User: A tyrosine sits on a strand of my target, a DUF2380 domain-containing protein from Hyphomicrobium, and a 63-residue minibinder gathers around it.

Target: MIAKRIVTLALAFALYPAAASAAQKAIIFPFDLIDQQQQFEIGLMPTGLDPEDKRRLEVITAELTKLIKDSGRYEVVDSAPIAKEIDDKSPIHKCNGCEDDLAKKVGADVAFIGTVRKASDVLFTVSIYVRDVANQKVINQGSSEIYGNTDKMWLRAVNYIVDRRLYADKGAK

Starting binder: SLIRLIKKLRYFLAIYRKFKRFVKRHKNGEPPLSDGQPYESDEEIEEVDEQFAKLFEKILKSA

Predicted complex (target, then binder):
């Protein structure tokens, strides 16, 4: 009787962190910028990424990494071993399917690919795609529009996508 | 050129109208038509409005 109840409570605790025992490994790729303004305006755009945009992409990449780590749903793998190859194949969202191959090199089961589409200095769309590496398919995605250009707004968009679009677990409430 | 300036201003107005609709729905407690995020204060909305004003000036100077 007592052993049966202990096993039931232990199974409940084990099932509650069951995501940890069967937790998938995730790689988080750096956010890429898609400058939609350059695509529609033939003009005097500087070569290379605007330093402020680059800094803010790094800020939200770190935030996404933190959110996925803190969720407990995934084990975030270290991408340092392939950092050079990631840089060489950037932008990842246009690498012709390299994201799954890169993910396999670090033993990731899932890949997070983020983009920021810049329509203007004050209008952006943040998108996050989740890929199943083995099946080579997007299995989840979310986006959020930003009117304004501050770290707070970009961070809020990433938090929204993670909390409301990616982690809408069916039956997990 | 004047044509390029007009195109930039038309694009600006399209974006500004989207922003104003978003703000209106947010203030009315309505869900956004897109997955935009609510602002935390009227001061944040004013900050964005100032960023639009800076963009407008940038467009005028590009002529």

Model: That is the target's Y147, met by both binder helices and the loop between them. Every structure and binding outcome here is computed rather than measured.

User: The first round makes F19→W, Q51→N and K58→Y in the binder. The old residues respectively touch target Y147, hydrogen-bond to the N149 backbone and form a salt bridge with D121. What happens?

Model: Predicted binding is weaker. The binder shifts: W19 still meets target Y147, N51 bonds to that tyrosine's backbone, and Y58 has no lasting contact. The lost salt bridge may matter, but no mutation is isolated.

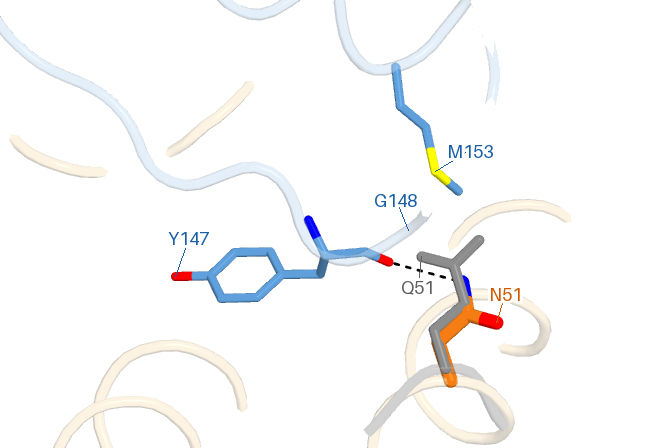
Q51→N near target Y147, G148 and M153, with the old binder overlaid on the new pose, the old side chain gray, the new orange and target residues blue. Here and below, any dashes link polar atoms that lie close in one sampled model; the discussion ignores those that don't recur across predictions.

User: Back on the starting design, what about Q51→M, replacing that bond to target N149?

Model: It is predicted to be harmless, but brings no gain and is not kept. Methionine lies against target V122, G148 and N149, perhaps making up for the hydrogen bond with packing.

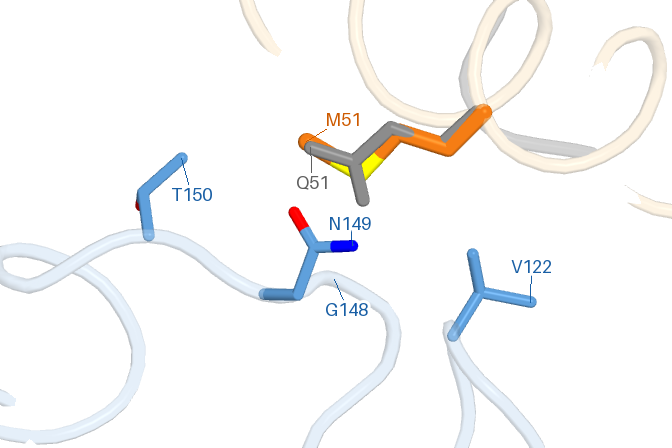
Q51→M beside target V122, G148, N149 and T150.

User: Loop residue D35 bonds to target S144 and Y160 and pairs with R165. And D35→E?

Model: Predicted binding is about the same, so aspartate stays. Glutamate keeps those partners and adds a backbone bond to target E145, suggesting that either acid fits.

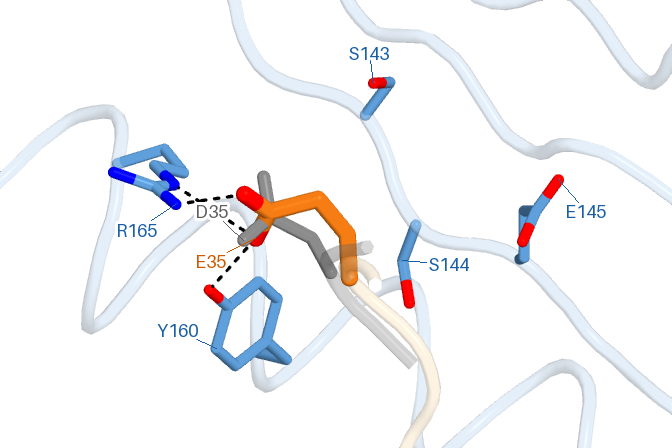
D35→E among target S144, E145, Y160 and R165.

User: In the first helix, R4 has no lasting contact and K18 leans on target Y147. What do R4→H and K18→Q do?

Model: The pair is predicted to be neutral and is not adopted. Glutamine still touches the tyrosine, so that contact apparently needs no charge.

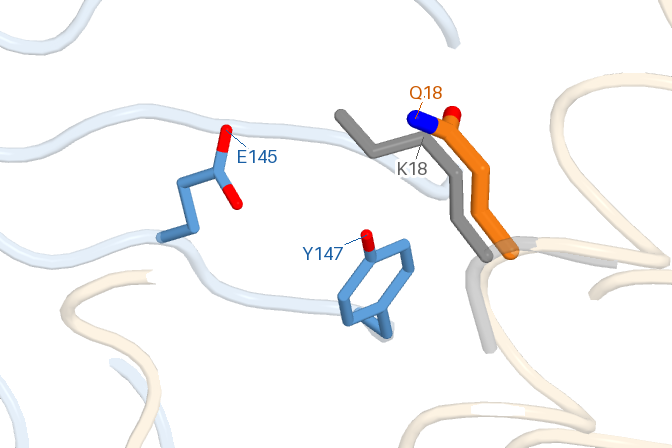
K18→Q near target E145 and Y147.

User: V48, in the second helix, nestles against target Y147, G148 and M153. How does V48→L fare?

Model: It gives a poorer predicted binder. Of those partners, leucine keeps only M153, and binder D35 loses target Y160. The longer side chain probably fits this spot badly.

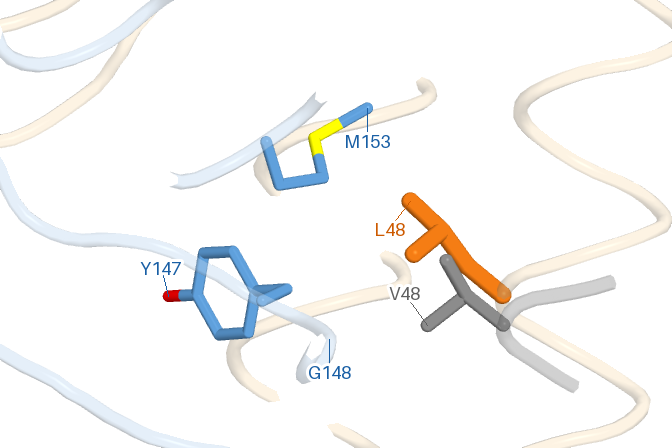
V48→L beside target Y147, G148 and M153.

User: Suppose R4→H comes with S34→K and Q51→R, where the loop serine bonds to target E145 and the glutamine to N149?

Model: The combination is predicted to be harmful. The binder cannot be placed reliably, so there are no contacts to explain why.

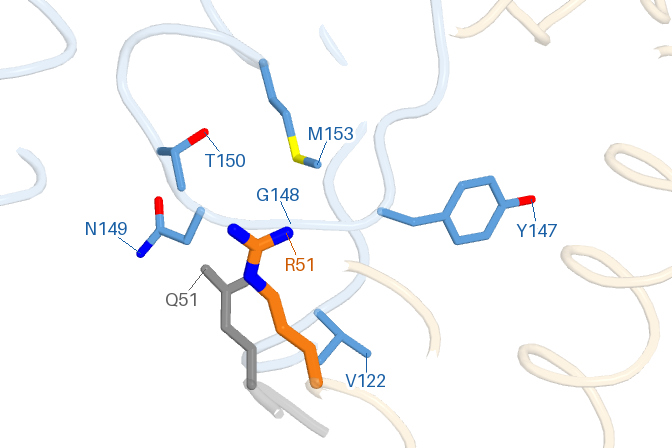
Q51→R near target V122, G148 and N149.

User: L55, in the second helix, only grazes the target loop at S120, D121 and V122. What of L55→E?

Model: It is predicted to stabilize the complex, and this becomes the best design so far. Glutamate rests against target D121 and hydrogen-bonds to its backbone, which plausibly outweighs the repulsion between the two acids.

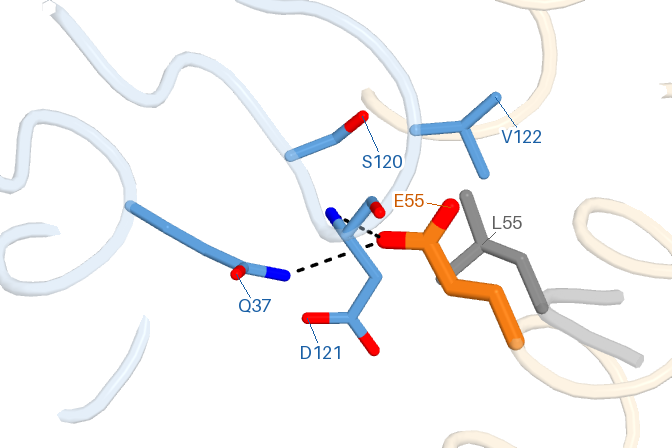
L55→E with target Q37, S120, D121 and V122.

User: From there, E55→R replaces that glutamate, and I15→F changes a first-helix residue touching target A119 and L123. The result?

Model: Predicted binding is far weaker, and the binder's placement is uncertain. Added bulk or the loss of glutamate's bond could be responsible.

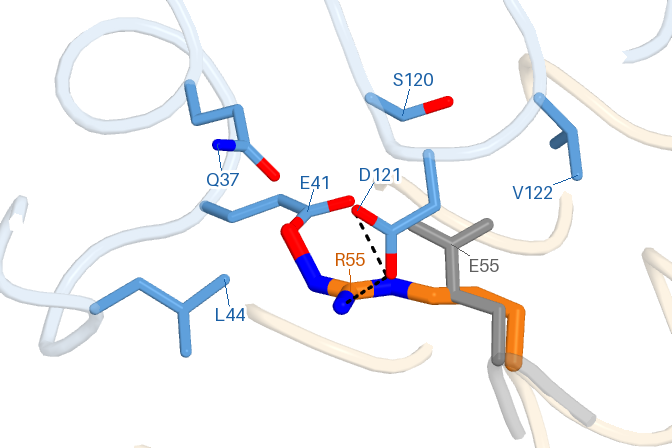
E55→R near target Q37, E41 and D121.

User: F52, in the second helix, contacts target V122. What does F52→I do?

Model: It is predicted to destabilize the complex. Isoleucine still reaches that valine, but target Y147 loses its bond to binder K18 and its contact with F19. The phenylalanine ring may help organize this cluster.

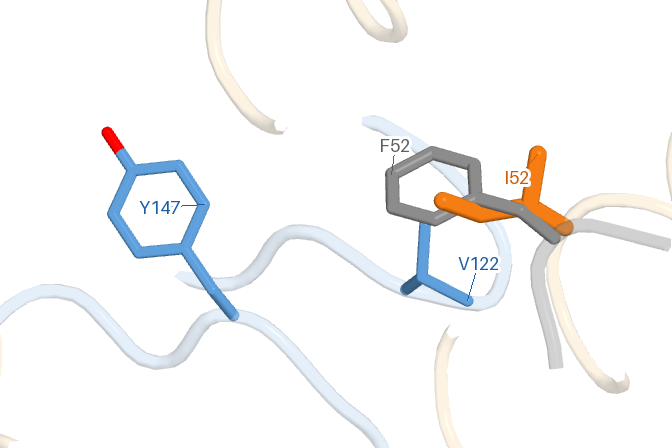
F52→I beside target V122 and Y147.

User: How about V48→N with K58→R? The valine touches target Y147 and M153, and the lysine pairs with D121.

Model: This is a much poorer predicted binder, with no dependable placement. A polar amide in a hydrophobic patch is a likely cause, though arginine's part cannot be separated.

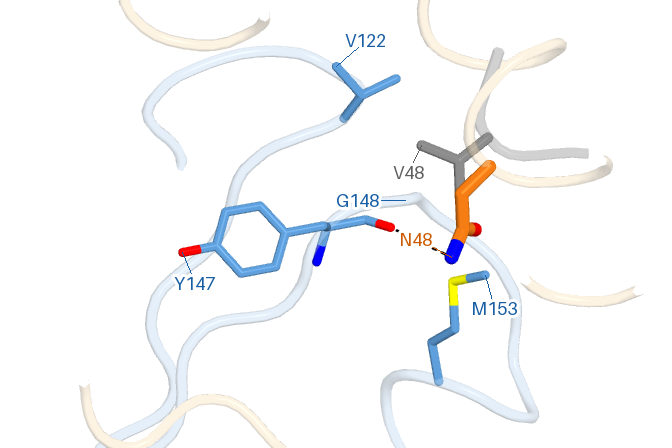
V48→N among target V122, Y147, G148 and M153.

User: The next round makes K7→R and Q37→P. The binder's K7 has no regular partner, while its Q37, in the loop, lies against target R156 and Y160.

Model: Together they are predicted to be helpful, and both are carried forward. R7 remains unengaged; P37 keeps both neighbors and adds target I146. Proline may improve packing and stiffen the loop, but neither mutation is tested alone.

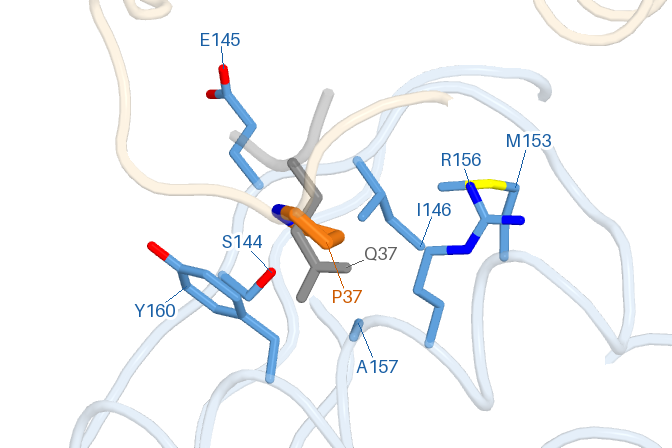
Binder Q37→P beside target I146, R156 and Y160.

User: What about S34→H, Q51→M and E55→L? On the target, the serine bonds to E145, the glutamine to N149, and the glutamate to Q37 and D121.

Model: Predicted binding is much weaker than for the best design so far. H34 and L55 only skim the target, M51 meets its G148 and N149, and binder Y11 and I15 lose target A119. Removing several hydrogen bonds may loosen the interface.

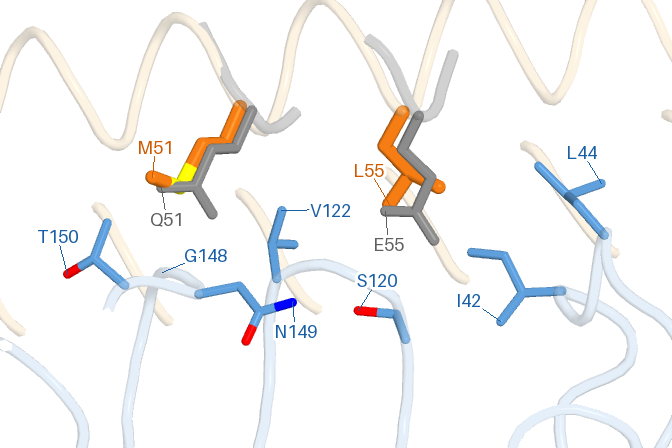
Q51→M and E55→L near target S120, V122, G148 and N149.

User: K8, in the first helix, only brushes target E41. And K8→G?

Model: It is predicted to be harmful. Glycine has no lasting contact, and the binder loop loses its contact with target I146 and a backbone bond to R156. Glycine's flexibility may unsettle the helix.

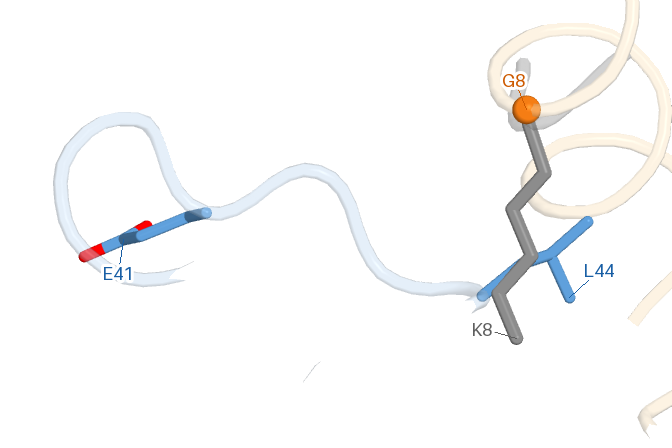
K8→G near target E41 and L44.

User: F12, in the same helix, has no consistent target contact. What does F12→Q do?

Model: Predicted binding weakens. Glutamine just reaches target S120 and V122, while binder E55 loses its bond to the D121 backbone. Phenylalanine may support the interface from within the binder.

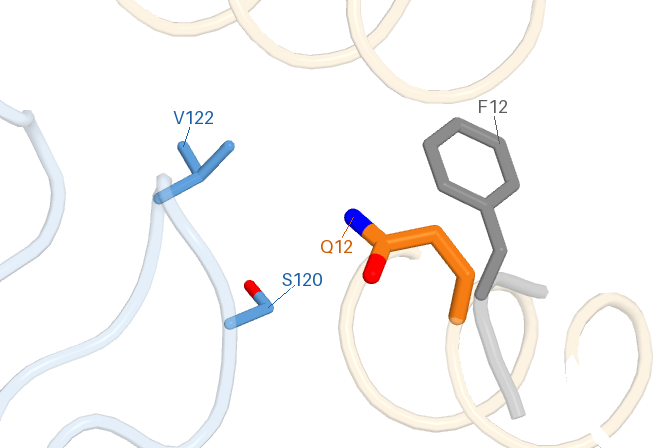
F12→Q beside target S120 and V122.

User: And F12→Q with Y39→P? That loop tyrosine bonds to the backbone of target Y147 and touches M153.

Model: The pair is predicted to destabilize the complex. Proline has no stable partner, and binder S34 and D35 lose their bonds to target E145 and Y160. Since F12→Q alone is unfavorable, proline need not be at fault.

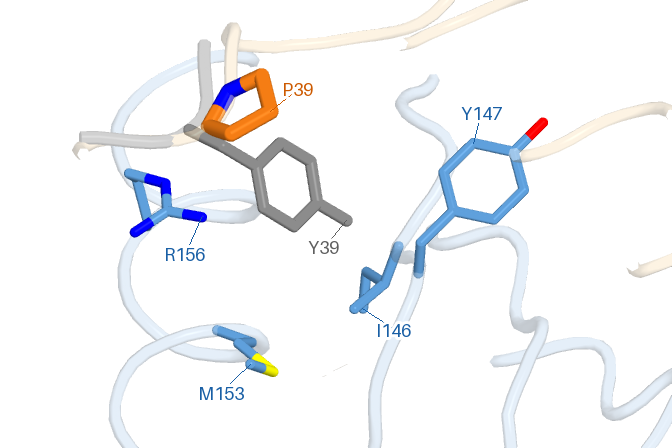
Y39→P near target I146, Y147, M153 and R156.

User: What if Y39→P comes with S34→H and Q51→M, replacing residues bonded to target Y147, E145 and N149, respectively?

Model: This is a better predicted binder, and all three mutations join the best design so far. H34 rests on target E145, P39 makes no lasting contact, and M51 spans target V122, G148, N149 and M153. Broader packing and a stiffer loop may cooperate. Each mutation also appears in a losing combination, so context seems to matter.

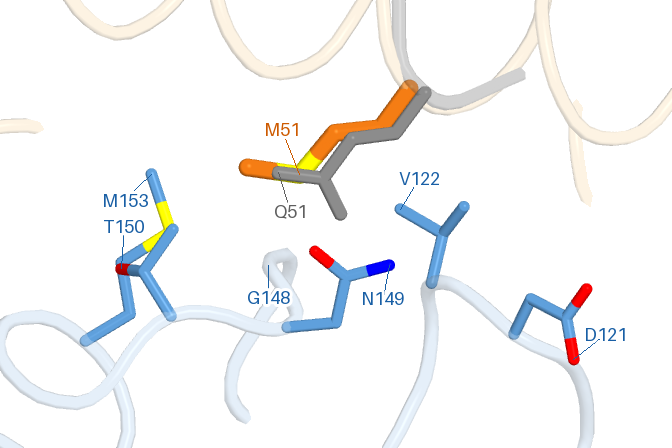
Q51→M among target V122, G148, N149 and M153.

User: In the binder loop, G36 lightly touches target S144, E145 and Y160, and P38 grazes R156. How do G36→H and P38→W fare?

Model: They are predicted to be very harmful. H36 bonds to the backbone of target E145, but W38 hardly engages, and binder I15 and M51 lose target A119 and N149. Two bulky rings may distort the loop.

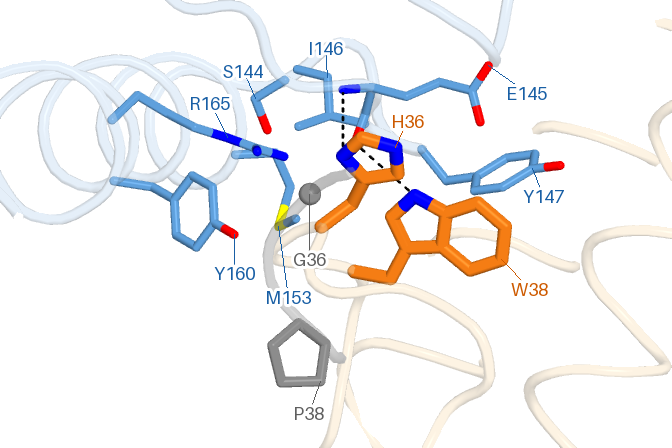
G36→H and P38→W near target E145, M153 and Y160.

User: What about E55→L alone, at the residue bonded to the backbone of target D121?

Model: It is predicted to destabilize the complex greatly. Leucine touches target V122 but cannot make the hydrogen bond, and contacts with target Q37, A119 and I146 disappear. Together with the reverse mutation, this suggests that glutamate anchors the binder.

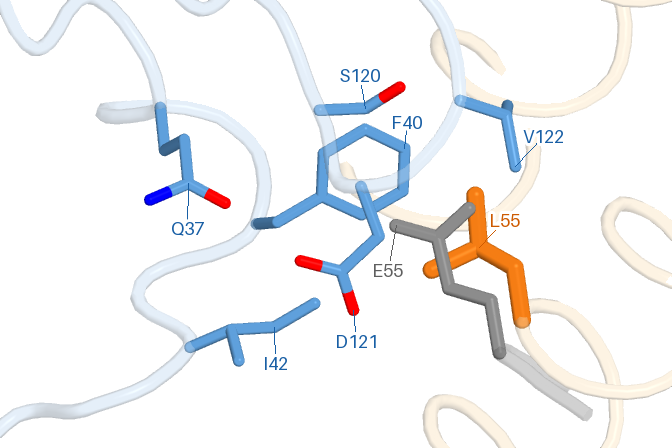
E55→L with target Q37, S120, D121 and V122.

User: And I15→F with P38→A? The isoleucine meets target A119 and L123, while the proline skims R156.

Model: Predicted binding is far weaker. F15 keeps both partners and adds target S120, A38 remains marginal, and binder Y11 loses its bond to the backbone of target A119. The ring may displace Y11, or alanine may slacken the loop.

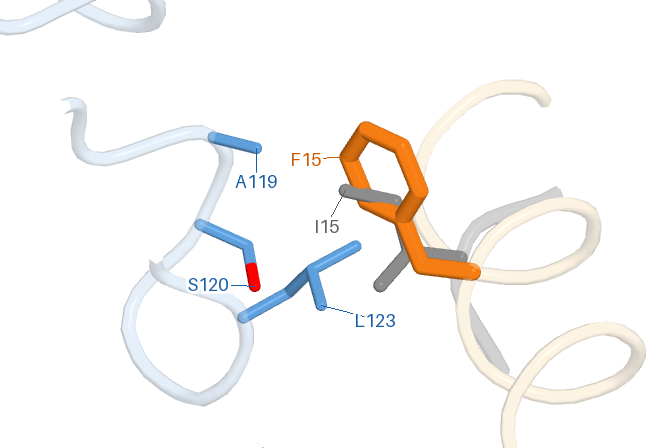
I15→F beside target A119, S120 and L123.

User: Which design comes out best overall?

Model: The one carrying K7→R, S34→H, Q37→P, Y39→P, Q51→M and L55→E, a far better predicted binder than the start, with a confidently modelled interface.

Its sequence: SLIRLIRKLRYFLAIYRKFKRFVKRHKNGEPPLHDGPPPESDEEIEEVDEMFAKEFEKILKSA

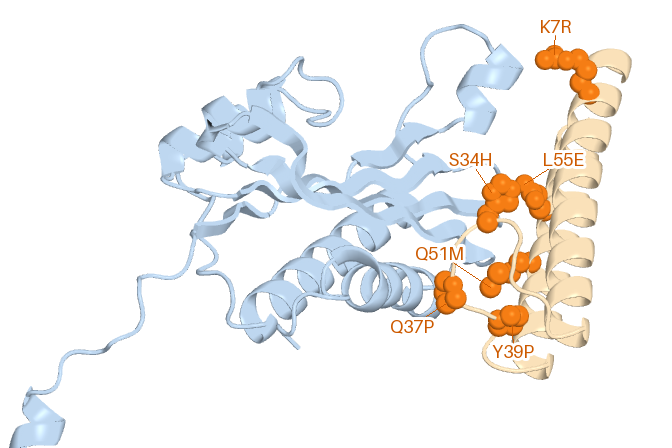
The whole final complex, with the target pale blue, the binder pale orange and side chains that differ from the start as orange spheres.

User: So what does this target want from a binder?

Model: The predictions favor a largely hydrophobic collar around target Y147, formed by binder K18, F19, F22, V48 and F52, with valine preferred to leucine at 48 and phenylalanine to isoleucine at 52. Binder M51 extends that packing toward target V122 and M153. Along the target's A119 to L123 stretch, they favor backbone hydrogen bonds from binder Y11 and E55, an aliphatic I15, and K58 paired with target D121. The target's R156 and R165 are met by acids, binder E40 and E44 for the former and aspartate or glutamate at 35 for the latter. Binder H34 and prolines at 37 and 39 are supported only in combinations.

The predictions disfavor leucine at binder position 55, glycine at 8 and glutamine at 12, even though 8 and 12 hardly touch the target. Less certainly, since these come from paired mutations, they argue against a polar residue at 48 and bulky rings at 15, 36 and 38.